Mutating a nanobody against a Chloroflexota nucleotidyltransferase

The target is a nucleotidyltransferase from Chloroflexota, or possibly one domain of it: MERVRERLDEALKALATLDKLVGLPKPTDIERDAAIQRFEYTFEMTWKAAQAYITDQGLLEASSPKNVIRASFKAGLFDEETAEKFMRLVNDRNSTVHTYKEEFAIQLYTRLAGHAALLRLWLVEIQMRIE

The starting design is a nanobody (VHH) of 122 residues: QVQLAESGGGLVQAGGSLRLSCAASGRTDSLLGMGWFRQAPGKERDFVAGISFSSGNTYYADSVKGRFTITRDNYKNTLYLQMDSLKPEDTAVYYCKGYLALTRPRGSSDVWGQGTLVTVSS

Co-folded model of the target and the binder:
């Protein structure tokens, strides 16, 4: 439980840094690139916190982001529609290797606000469970 | 930009009931959930009950399961805590907490009410 709280706190701090950079009407290329990096890190911290929670509860073993999302859905952390949005978020996370292409990075940036909201939803649900 | 106001606290005999209310105002569309915490004299603030707005899940501390019920009035942005079978151990200041979705323009990820005192006499 203490490890879950530590990972949760780290993920929430990471999310706060991402939240400052999403949804800007005209982001600079520096702001956009920073937001993409913050998204990568926040996603990593978020699914690792969820993994720690799943393991602490003795639920299904999950060693990949998609499997942790599936386990979280089965545990009732969110509904099927939200789980589908998380799968699209994972696909965007996997595609960040292509952000050296400016057009792709611009398009990805437009989705980051929605992704940040999804990540916060996940973290708050875990927070309420370990309260 | 969210304010929480508790009401409904008071003095009640053991075995009695009270209903606490927490009215949310301001940017209430930024709430992902709400909960109740309590602080007895000389103790830390402890979780009592919570509700997630995104999942609909309700959560209860073991010490209150079966006695307390958390509910929400979606139209009035009001959280309720029905407290039945009250015990002297339930005596505390009860605080309403809001779990915020957004940190912009600038704010804490948490918001708290000022608290309402519940005293359960034996």
């Amino acid at each position: 439980m203490e490890r879950v709280r530590e990972r949760l706190d780290e993920a929430l701090k990471a999310l706060a840094t991402l939240d400052k950079l999403v949804g800007l009407p005209k982001p600079t290329d520096i702001e956009r690139d920073a937001a993409i990096q913050r998204f990568e890190y926040t996603f990593e911290m978020t699914w690792k916190a969820a993994q720690a929670y799943i393991t602490d509860q003795g639920l299904l073993e999950a060693s990949s982001p998609k499997n942790v999302i599936r386990a979280s859905f089965k545990a009732g952390l969110f509904d099927e529609e939200t789980a589908e949005k998380f799968m699209r978020l994972v696909n965007d996370r996997n595609s960040t290797v292509h952000t050296y292409k400016e057009e792709f990075a611009i398009q990805l940036y437009t989705r980051l606000a929605g992704h940040a909201a999804l990540l916060r939803l996940w973290l708050v649900e875990i927070q309420m469970r370990i309260e | 930009q969210v304010q929480l106001a508790e009401s409904g606290g008071g003095l009640v005999q053991a075995g009695g009931s009270l209903r606490l209310s927490c009215a949310a105002s301001g940017r209430t569309d930024s709430l992902l959930g709400m909960g109740w915490f309590r602080q007895a004299p000389g103790k830390e603030r402890d979780f009592v009950a919570g509700i997630s707005f995104s999942s609909g899940n309700t959560y209860y501390a073991d010490s209150v399961k079966g006695r307390f019920t958390i509910t929400r009035d979606n139209y009035k942005n009001t959280l309720y805590l029905q407290m039945d079978s009250l015990k002297p151990e339930d005596t505390a200041v009860y605080y309403c907490k809001g779990y915020l979705a957004l940190t912009r323009p600038r704010g804490s990820s948490d918001v708290w009410g000022q608290g309402t005192l519940v005293t359960v006499s034996s």

All structures and effects described here come from computational prediction, not measurement, and real binding may differ. Residues are numbered sequentially along each chain, without an antibody numbering scheme.

The nanobody sits mainly against the target's C-terminal helix. Binder Leu32 in CDR1 rests on target Arg120 and Val124. In CDR2, Ser54 lies against target Leu121, while Ser52, Ser55, Asn57 and Tyr59 hydrogen-bond to target Glu125. In CDR3, Tyr99 covers target Val124, Gln127 and Met128, Lys97 forms a salt bridge with the target's terminal Glu131, and Thr103 reaches Asp19 on a helix near the target's N-terminus. Every mutation below is in the binder. Each variant is built on and compared with the reference, the best design up to that point, which is initially the starting design.

On this prediction, p.Tyr59Phe/p.Thr103Lys would make binding much weaker. In the reference, the Tyr59 ring lies against target Met128 and Arg129, and the residue hydrogen-bonds to Glu125 and Arg129. Thr103 bonds to target Asp19 through both side chain and backbone. The variant gives up a hydroxyl at each position and cannot be placed reliably on the target, so its contacts are unknown and neither mutation can be singled out.

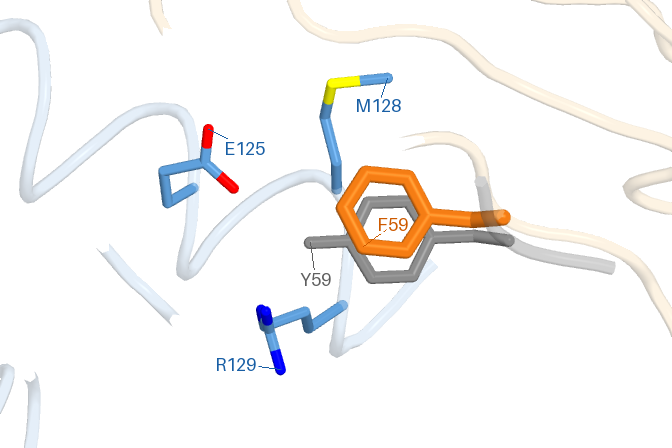
The site of p.Tyr59Phe beside target Glu125, Met128 and Arg129, with the old side chain gray, the new one orange and target residues blue. These views use one predicted model apiece and draw its polar contacts as dashes; the text follows the consensus of the predictions, so the two can differ.

The p.Tyr59Glu/p.Leu102Lys variant, modelled with the target, is seemingly a far weaker binder. Leu102 in CDR3 only grazes target Asp19 and Arg120 in the reference, and no dependable arrangement emerges for the variant. Glutamate at 59 removes the ring and would bring a negative charge near target Glu125, a plausible cost, although the lysine may also contribute.

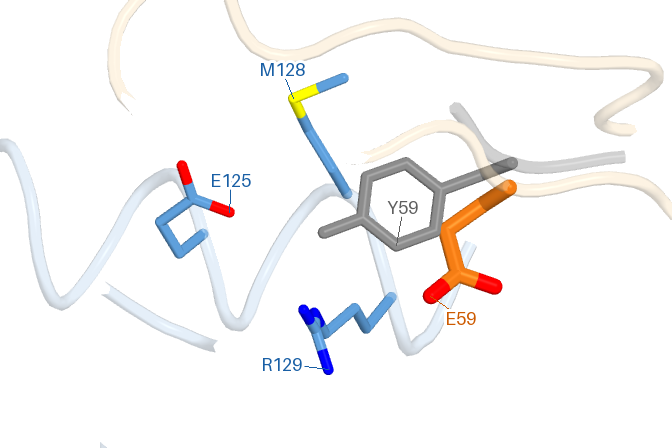
The site of p.Tyr59Glu with target Glu125, Met128 and Arg129.

The single mutation p.Ser55Tyr seems to diminish affinity. Serine hydrogen-bonds to target Glu125. Tyrosine instead lies along target Leu77, Phe78 and Asp79, bonding to Thr82 and the Asp79 backbone. These new contacts apparently do not repay the cost of fitting a large ring here and giving up the bond to Glu125.

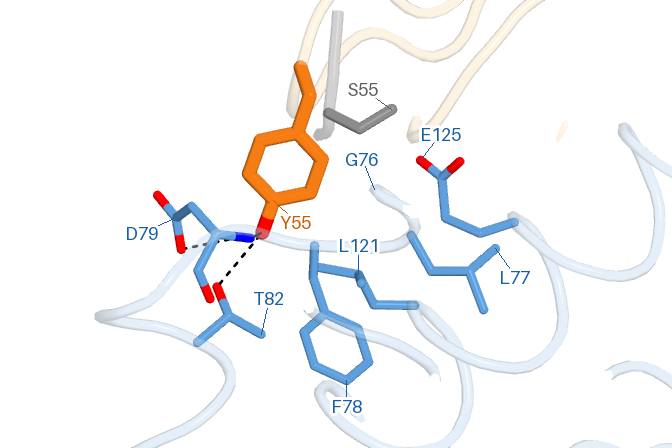
The p.Ser55Tyr mutation among target Leu77, Phe78, Asp79, Thr82 and Glu125.

With p.Tyr59Leu/p.Tyr99Trp, the binder's predicted hold on the target is much looser than the reference's. Besides covering the helix, Tyr99 hydrogen-bonds to target Glu131. Both replacements can make hydrophobic contacts, but neither has tyrosine's shape or hydroxyl. The complex is too uncertain to show which loss matters more.

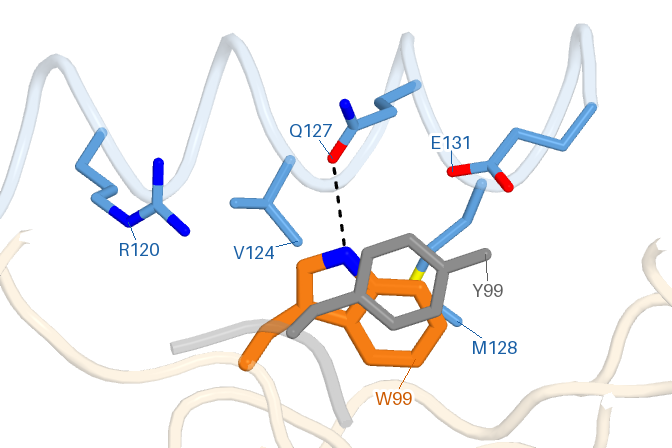
The site of p.Tyr99Trp with target Val124, Gln127, Met128 and Glu131.

The prediction for p.Leu32Arg/p.Tyr59Met is much weaker binding, with no trustworthy placement. Arginine would put a positive charge where leucine meets target Val124 and the positively charged Arg120. Methionine at 59 cannot reproduce tyrosine's hydrogen bonds. Either change could be responsible.

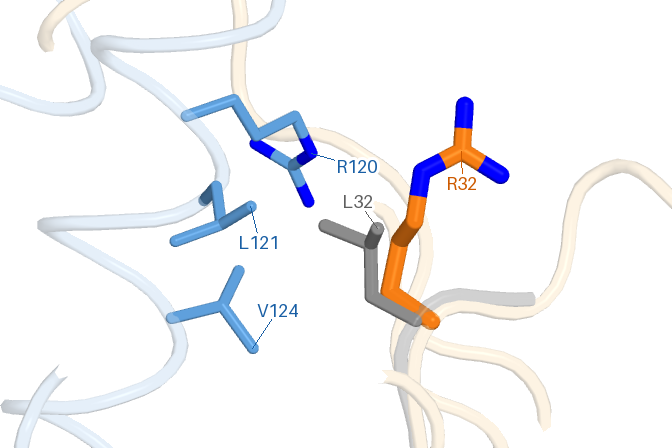
The p.Leu32Arg mutation near target Arg120, Leu121 and Val124, with the variant laid onto the earlier design's pose.

The p.Tyr59His variant is modelled as a weaker binder. Histidine still lies against target Met128 and Arg129, and binder Leu32 gains contact with target Leu121, but the hydrogen bonds from position 59 to Glu125 and Arg129 disappear. Since this mutation stands alone, it suggests that a ring is not enough, and that tyrosine's reach and hydroxyl matter too.

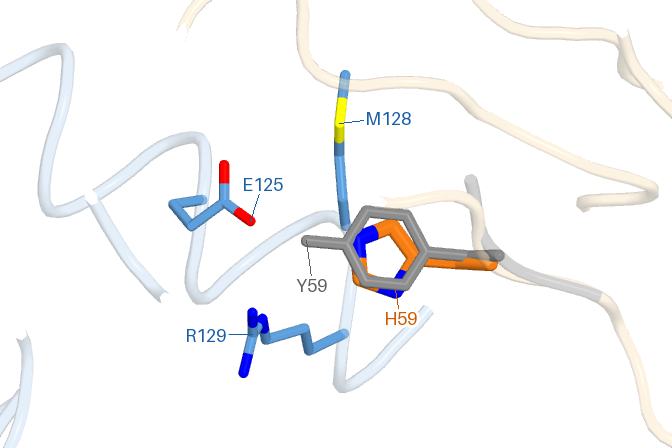
The p.Tyr59His mutation beside target Glu125, Met128 and Arg129.

In the model, p.Ser55Val/p.Arg104Phe seems to leave affinity about intact. Valine exchanges the bond to target Glu125 for contact with Phe78 and Asp79. Position 104 in CDR3 has no consistent partner as either arginine or phenylalanine. Elsewhere, binder Asp110 gains a salt bridge to target Arg120, while the Lys97 bridge to target Glu131 and the Ala101 backbone bond to target Arg120 are lost. Gains and losses may simply cancel, and the reference stays unchanged.

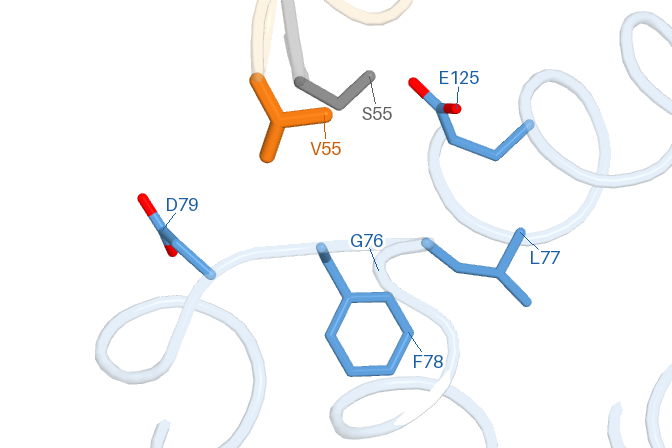
The p.Ser55Val mutation near target Phe78, Asp79 and Glu125.

The pair p.Ser54Gly/p.Arg104Met leaves the computed hold on the target much as it was. Glycine gives up serine's contact with target Leu121, and methionine only brushes target Ala16 and Lys20. Neither original side chain appears essential, though small opposing effects cannot be excluded. This pair is not carried forward.

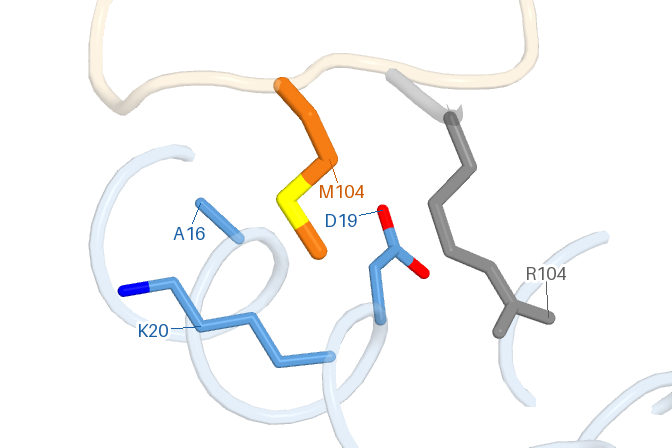
The p.Arg104Met mutation near target Ala16, Asp19 and Lys20, with the old binder laid onto the new pose.

On its own, p.Leu32Ser is predicted to make binding much weaker, and the binder no longer settles convincingly on the target. Serine is too short and polar to replace leucine against target Val124 and the aliphatic part of Arg120. The likely reading is that this hydrophobic contact helps seat the nanobody on the helix.

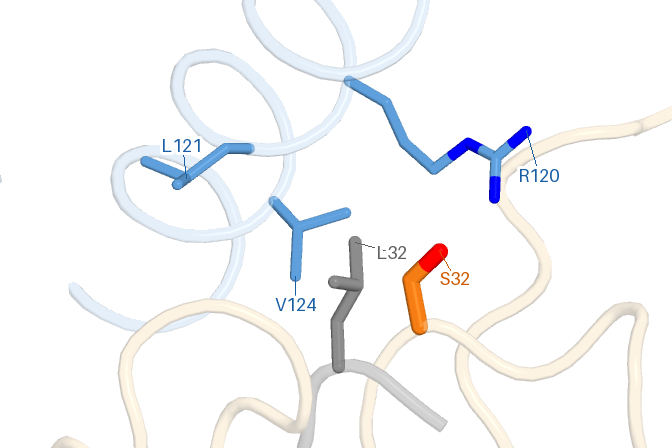
The site of p.Leu32Ser with target Arg120, Leu121 and Val124.

Modelled with the target, p.Tyr99Phe/p.Ala101Asp appears a far weaker binder. Phenylalanine retains the ring but cannot hydrogen-bond to target Glu131. Ala101 bonds to target Arg120 through its backbone, and although aspartate might in principle pair with that arginine, no reliable complex forms to show it. The two effects cannot be separated.

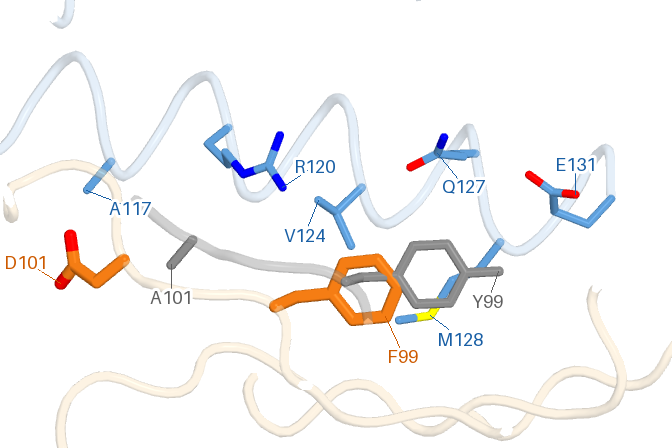
The sites of p.Tyr99Phe/p.Ala101Asp with target Arg120, Val124, Gln127, Met128 and Glu131.

The combination p.Lys97His/p.Tyr99Ser is expected to diminish affinity sharply. Both original residues engage target Glu131. Histidine is shorter than lysine and mostly uncharged at neutral pH, while serine leaves little to cover target Val124, Gln127 and Met128. Together these losses could explain why the binder's position becomes uncertain.

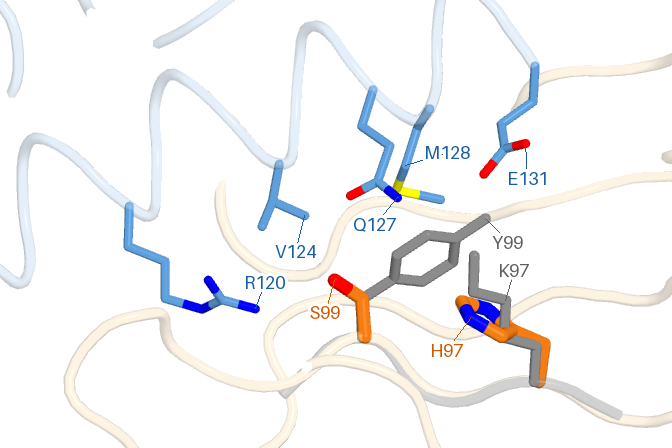
The p.Lys97His/p.Tyr99Ser mutations near target Val124, Gln127, Met128 and Glu131, with the variant laid onto the earlier design's pose.

With p.Ser54Val/p.Ser109Phe, the predicted hold is tighter. Valine keeps the contact with target Leu121, now with a nonpolar side chain. In CDR3, Ser109 hardly reaches target Arg120, whereas phenylalanine settles against Leu12, Leu15, Ala16 and Arg120, spanning the two helices. Binder Arg104 gains a bond to the backbone of target Asp19, while Asn57 loses its bond to target Glu125 and Ala101 its backbone bond to target Arg120. Covering the hydrophobic patch is an attractive explanation, but this comparison cannot divide the credit. Both mutations enter the reference.

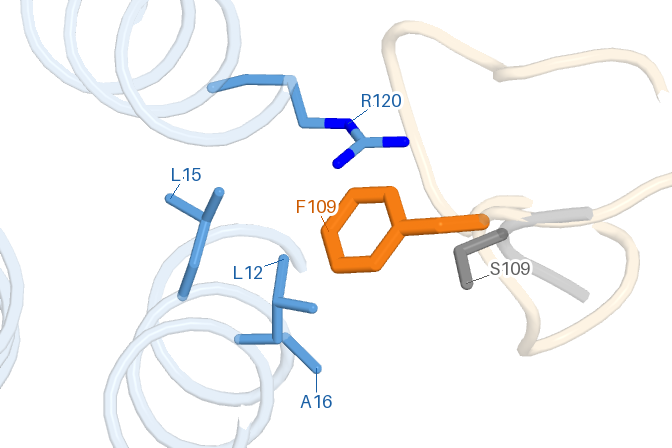
The p.Ser109Phe mutation against target Leu12, Leu15, Ala16 and Arg120.

On this prediction, p.Leu32Glu/p.Tyr59Asn would weaken binding greatly, leaving no credible placement. Glutamate brings charge to a hydrophobic contact beside target Val124. Asparagine can hydrogen-bond but lacks tyrosine's length and ring. Both positions have proved sensitive when changed alone, so both may contribute.

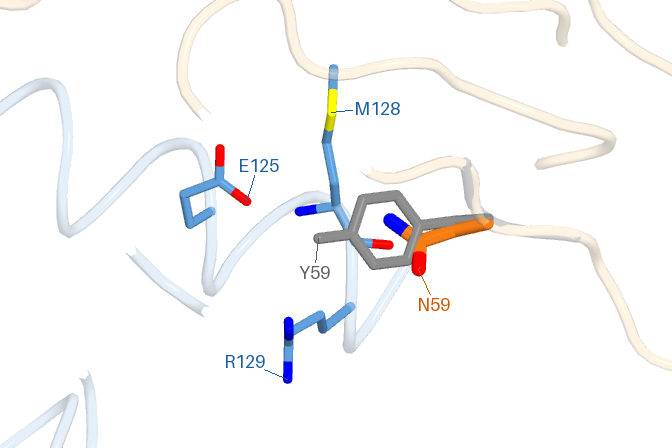
The p.Tyr59Asn mutation near target Glu125, Met128 and Arg129, with the variant laid onto the earlier design's pose.

The p.Gly33Glu/p.Tyr59Phe variant is seemingly a much weaker binder in the model, and again its position is unresolved. Gly33 in CDR1 lies just within reach of target Met128, so glutamate would add bulk and charge by a nonpolar side chain. Phenylalanine removes the Tyr59 hydroxyl, but as before it has a companion mutation, and its own cost remains unknown.

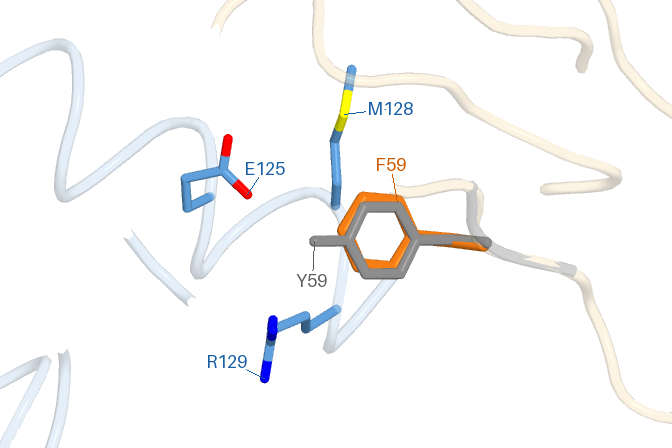
The p.Tyr59Phe mutation near target Glu125, Met128 and Arg129, with the variant laid onto the earlier design's pose.

The single mutation p.Phe109Asn seems to diminish predicted affinity greatly. Asparagine keeps none of the ring's contacts with target Leu12, Leu15, Ala16 and Arg120. Binder Thr103 also loses its backbone bond to target Asp19, although Asn57 regains its bond to target Glu125. Val54 is still present, so the drop supports a substantial role for Phe109, probably through covering nonpolar surface.

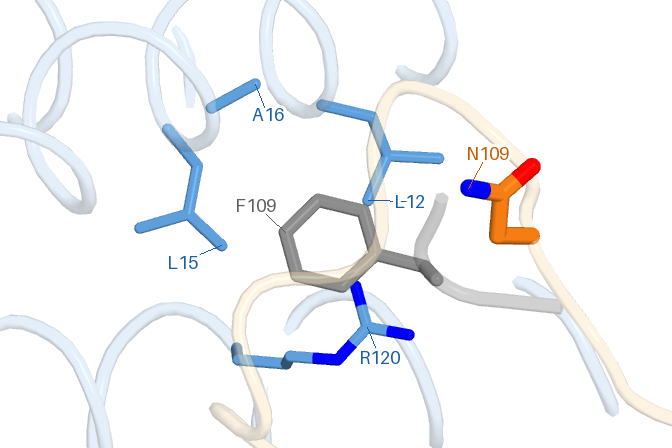
The p.Phe109Asn mutation with target Leu12, Leu15, Ala16 and Arg120.

The pair p.Gly33Leu/p.Phe109Met leaves the modelled hold looser. Leucine reaches target Val124 and Met128. Methionine touches target Leu15, Ala16, Asp19 and Arg120 and bonds to Arg120 through its backbone, but misses Leu12. Binder Phe47 gains contact with target Met128, and Leu102 with target Val22 and Ala113. Against this, Leu32 leaves target Val124, Tyr59 loses its bond to target Arg129, and the Lys97 salt bridge breaks. Added bulk at 33 may displace established contacts, or methionine may fill the patch less well.

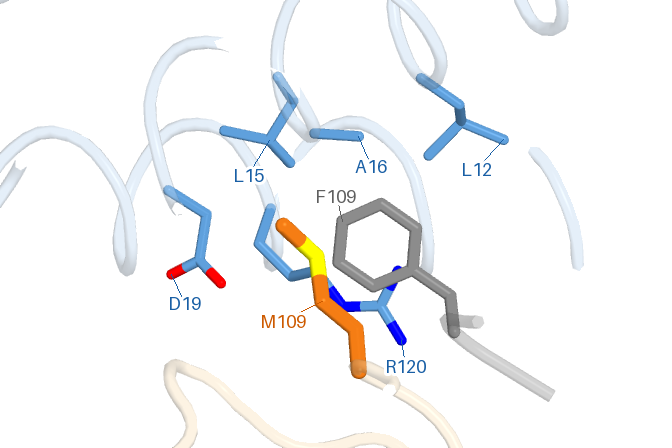
The p.Phe109Met mutation with target Leu12, Leu15, Ala16, Asp19 and Arg120.

The prediction for p.Ser30Glu/p.Thr103Ala is stronger binding. Position 30 in CDR1 has no persistent contact with the target before or after. Alanine keeps the contact that Thr103 makes with target Ala16 but loses the hydrogen bonds to Asp19, and binder Arg104 also loses its bond to that residue's backbone. The contacts do not explain the gain, though they suggest these bonds are dispensable here. Both mutations are carried forward.

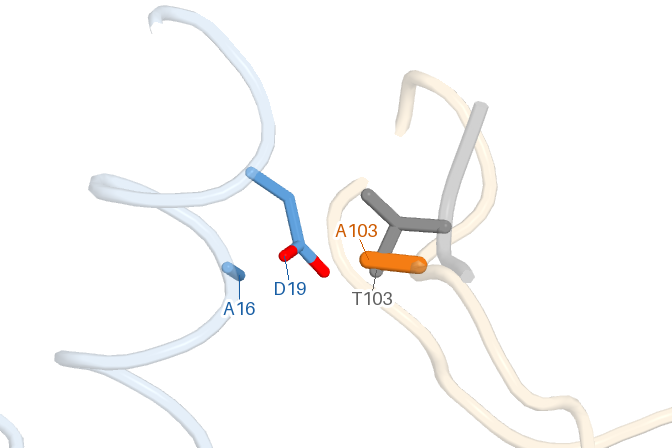
The p.Thr103Ala mutation beside target Ala16 and Asp19.

The p.Ser55Thr variant, modelled in the complex, is seemingly a stronger binder. Threonine preserves the hydrogen bond to target Glu125 and also nestles against that residue, while binder Asn57 recovers its own bond to Glu125. Tyrosine and valine both gave up the bond from position 55, whereas threonine offers a short-reach hydroxyl plus a methyl group, which may help organize this polar cluster. The mutation joins the reference.

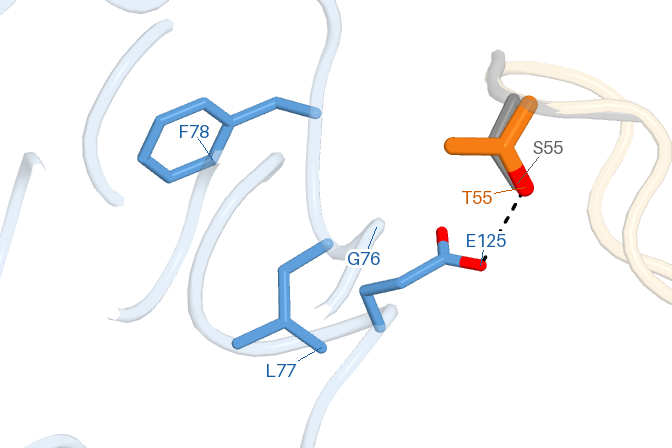
The p.Ser55Thr mutation with target Gly76, Leu77, Phe78 and Glu125.

The best design overall carries p.Ser30Glu/p.Ser54Val/p.Ser55Thr/p.Thr103Ala/p.Ser109Phe. It is predicted to bind far better than the starting design, with a confidently modelled interface.

Its sequence is: QVQLAESGGGLVQAGGSLRLSCAASGRTDELLGMGWFRQAPGKERDFVAGISFVTGNTYYADSVKGRFTITRDNYKNTLYLQMDSLKPEDTAVYYCKGYLALARPRGSFDVWGQGTLVTVSS

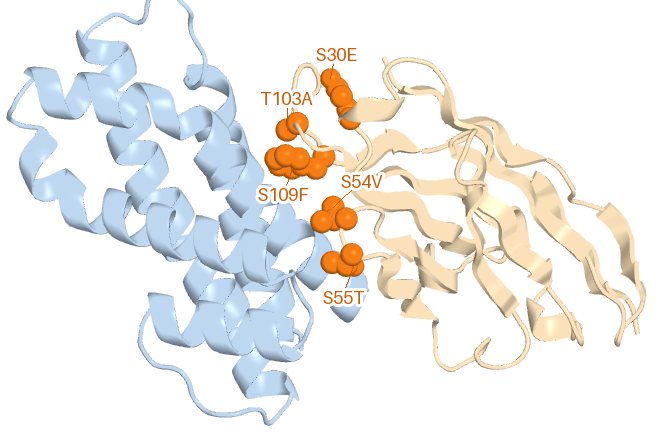
The whole final complex, with the target pale blue, the binder pale orange and side chains that differ from the start shown as orange spheres.

For this target, the predictions favor hydrophobic cover along the C-terminal helix together with well-placed polar groups. They favor leucine at binder position 32, against target Leu121 and Val124, and a large nonpolar residue at 109, with phenylalanine the best tried, over target Leu12, Leu15, Ala16 and Arg120. Target Glu125 is best met by Ser52, Thr55, Asn57 and Tyr59, with Tyr59 also engaging target Met128 and Arg129. Tyr99 covers the helix and joins Lys97 at target Glu131, while framework Phe37 and Phe47 flank that residue. The case for Tyr99 and Lys97 is less direct, since they were changed only in paired mutations, and one variant lost the salt bridge at no net predicted cost.

The predictions accommodate Glu30, Val54 and Ala103 without establishing their separate benefits, and position 104 appears tolerant. They argue against replacing Tyr59, against small polar residues at 32 or 109, and against a large ring at 55. More tentatively, they disfavor charge at 32, bulk at 33 and replacing Tyr99. Extra contacts are not favored in themselves, since variants that gain them while losing established ones can be predicted to bind more weakly.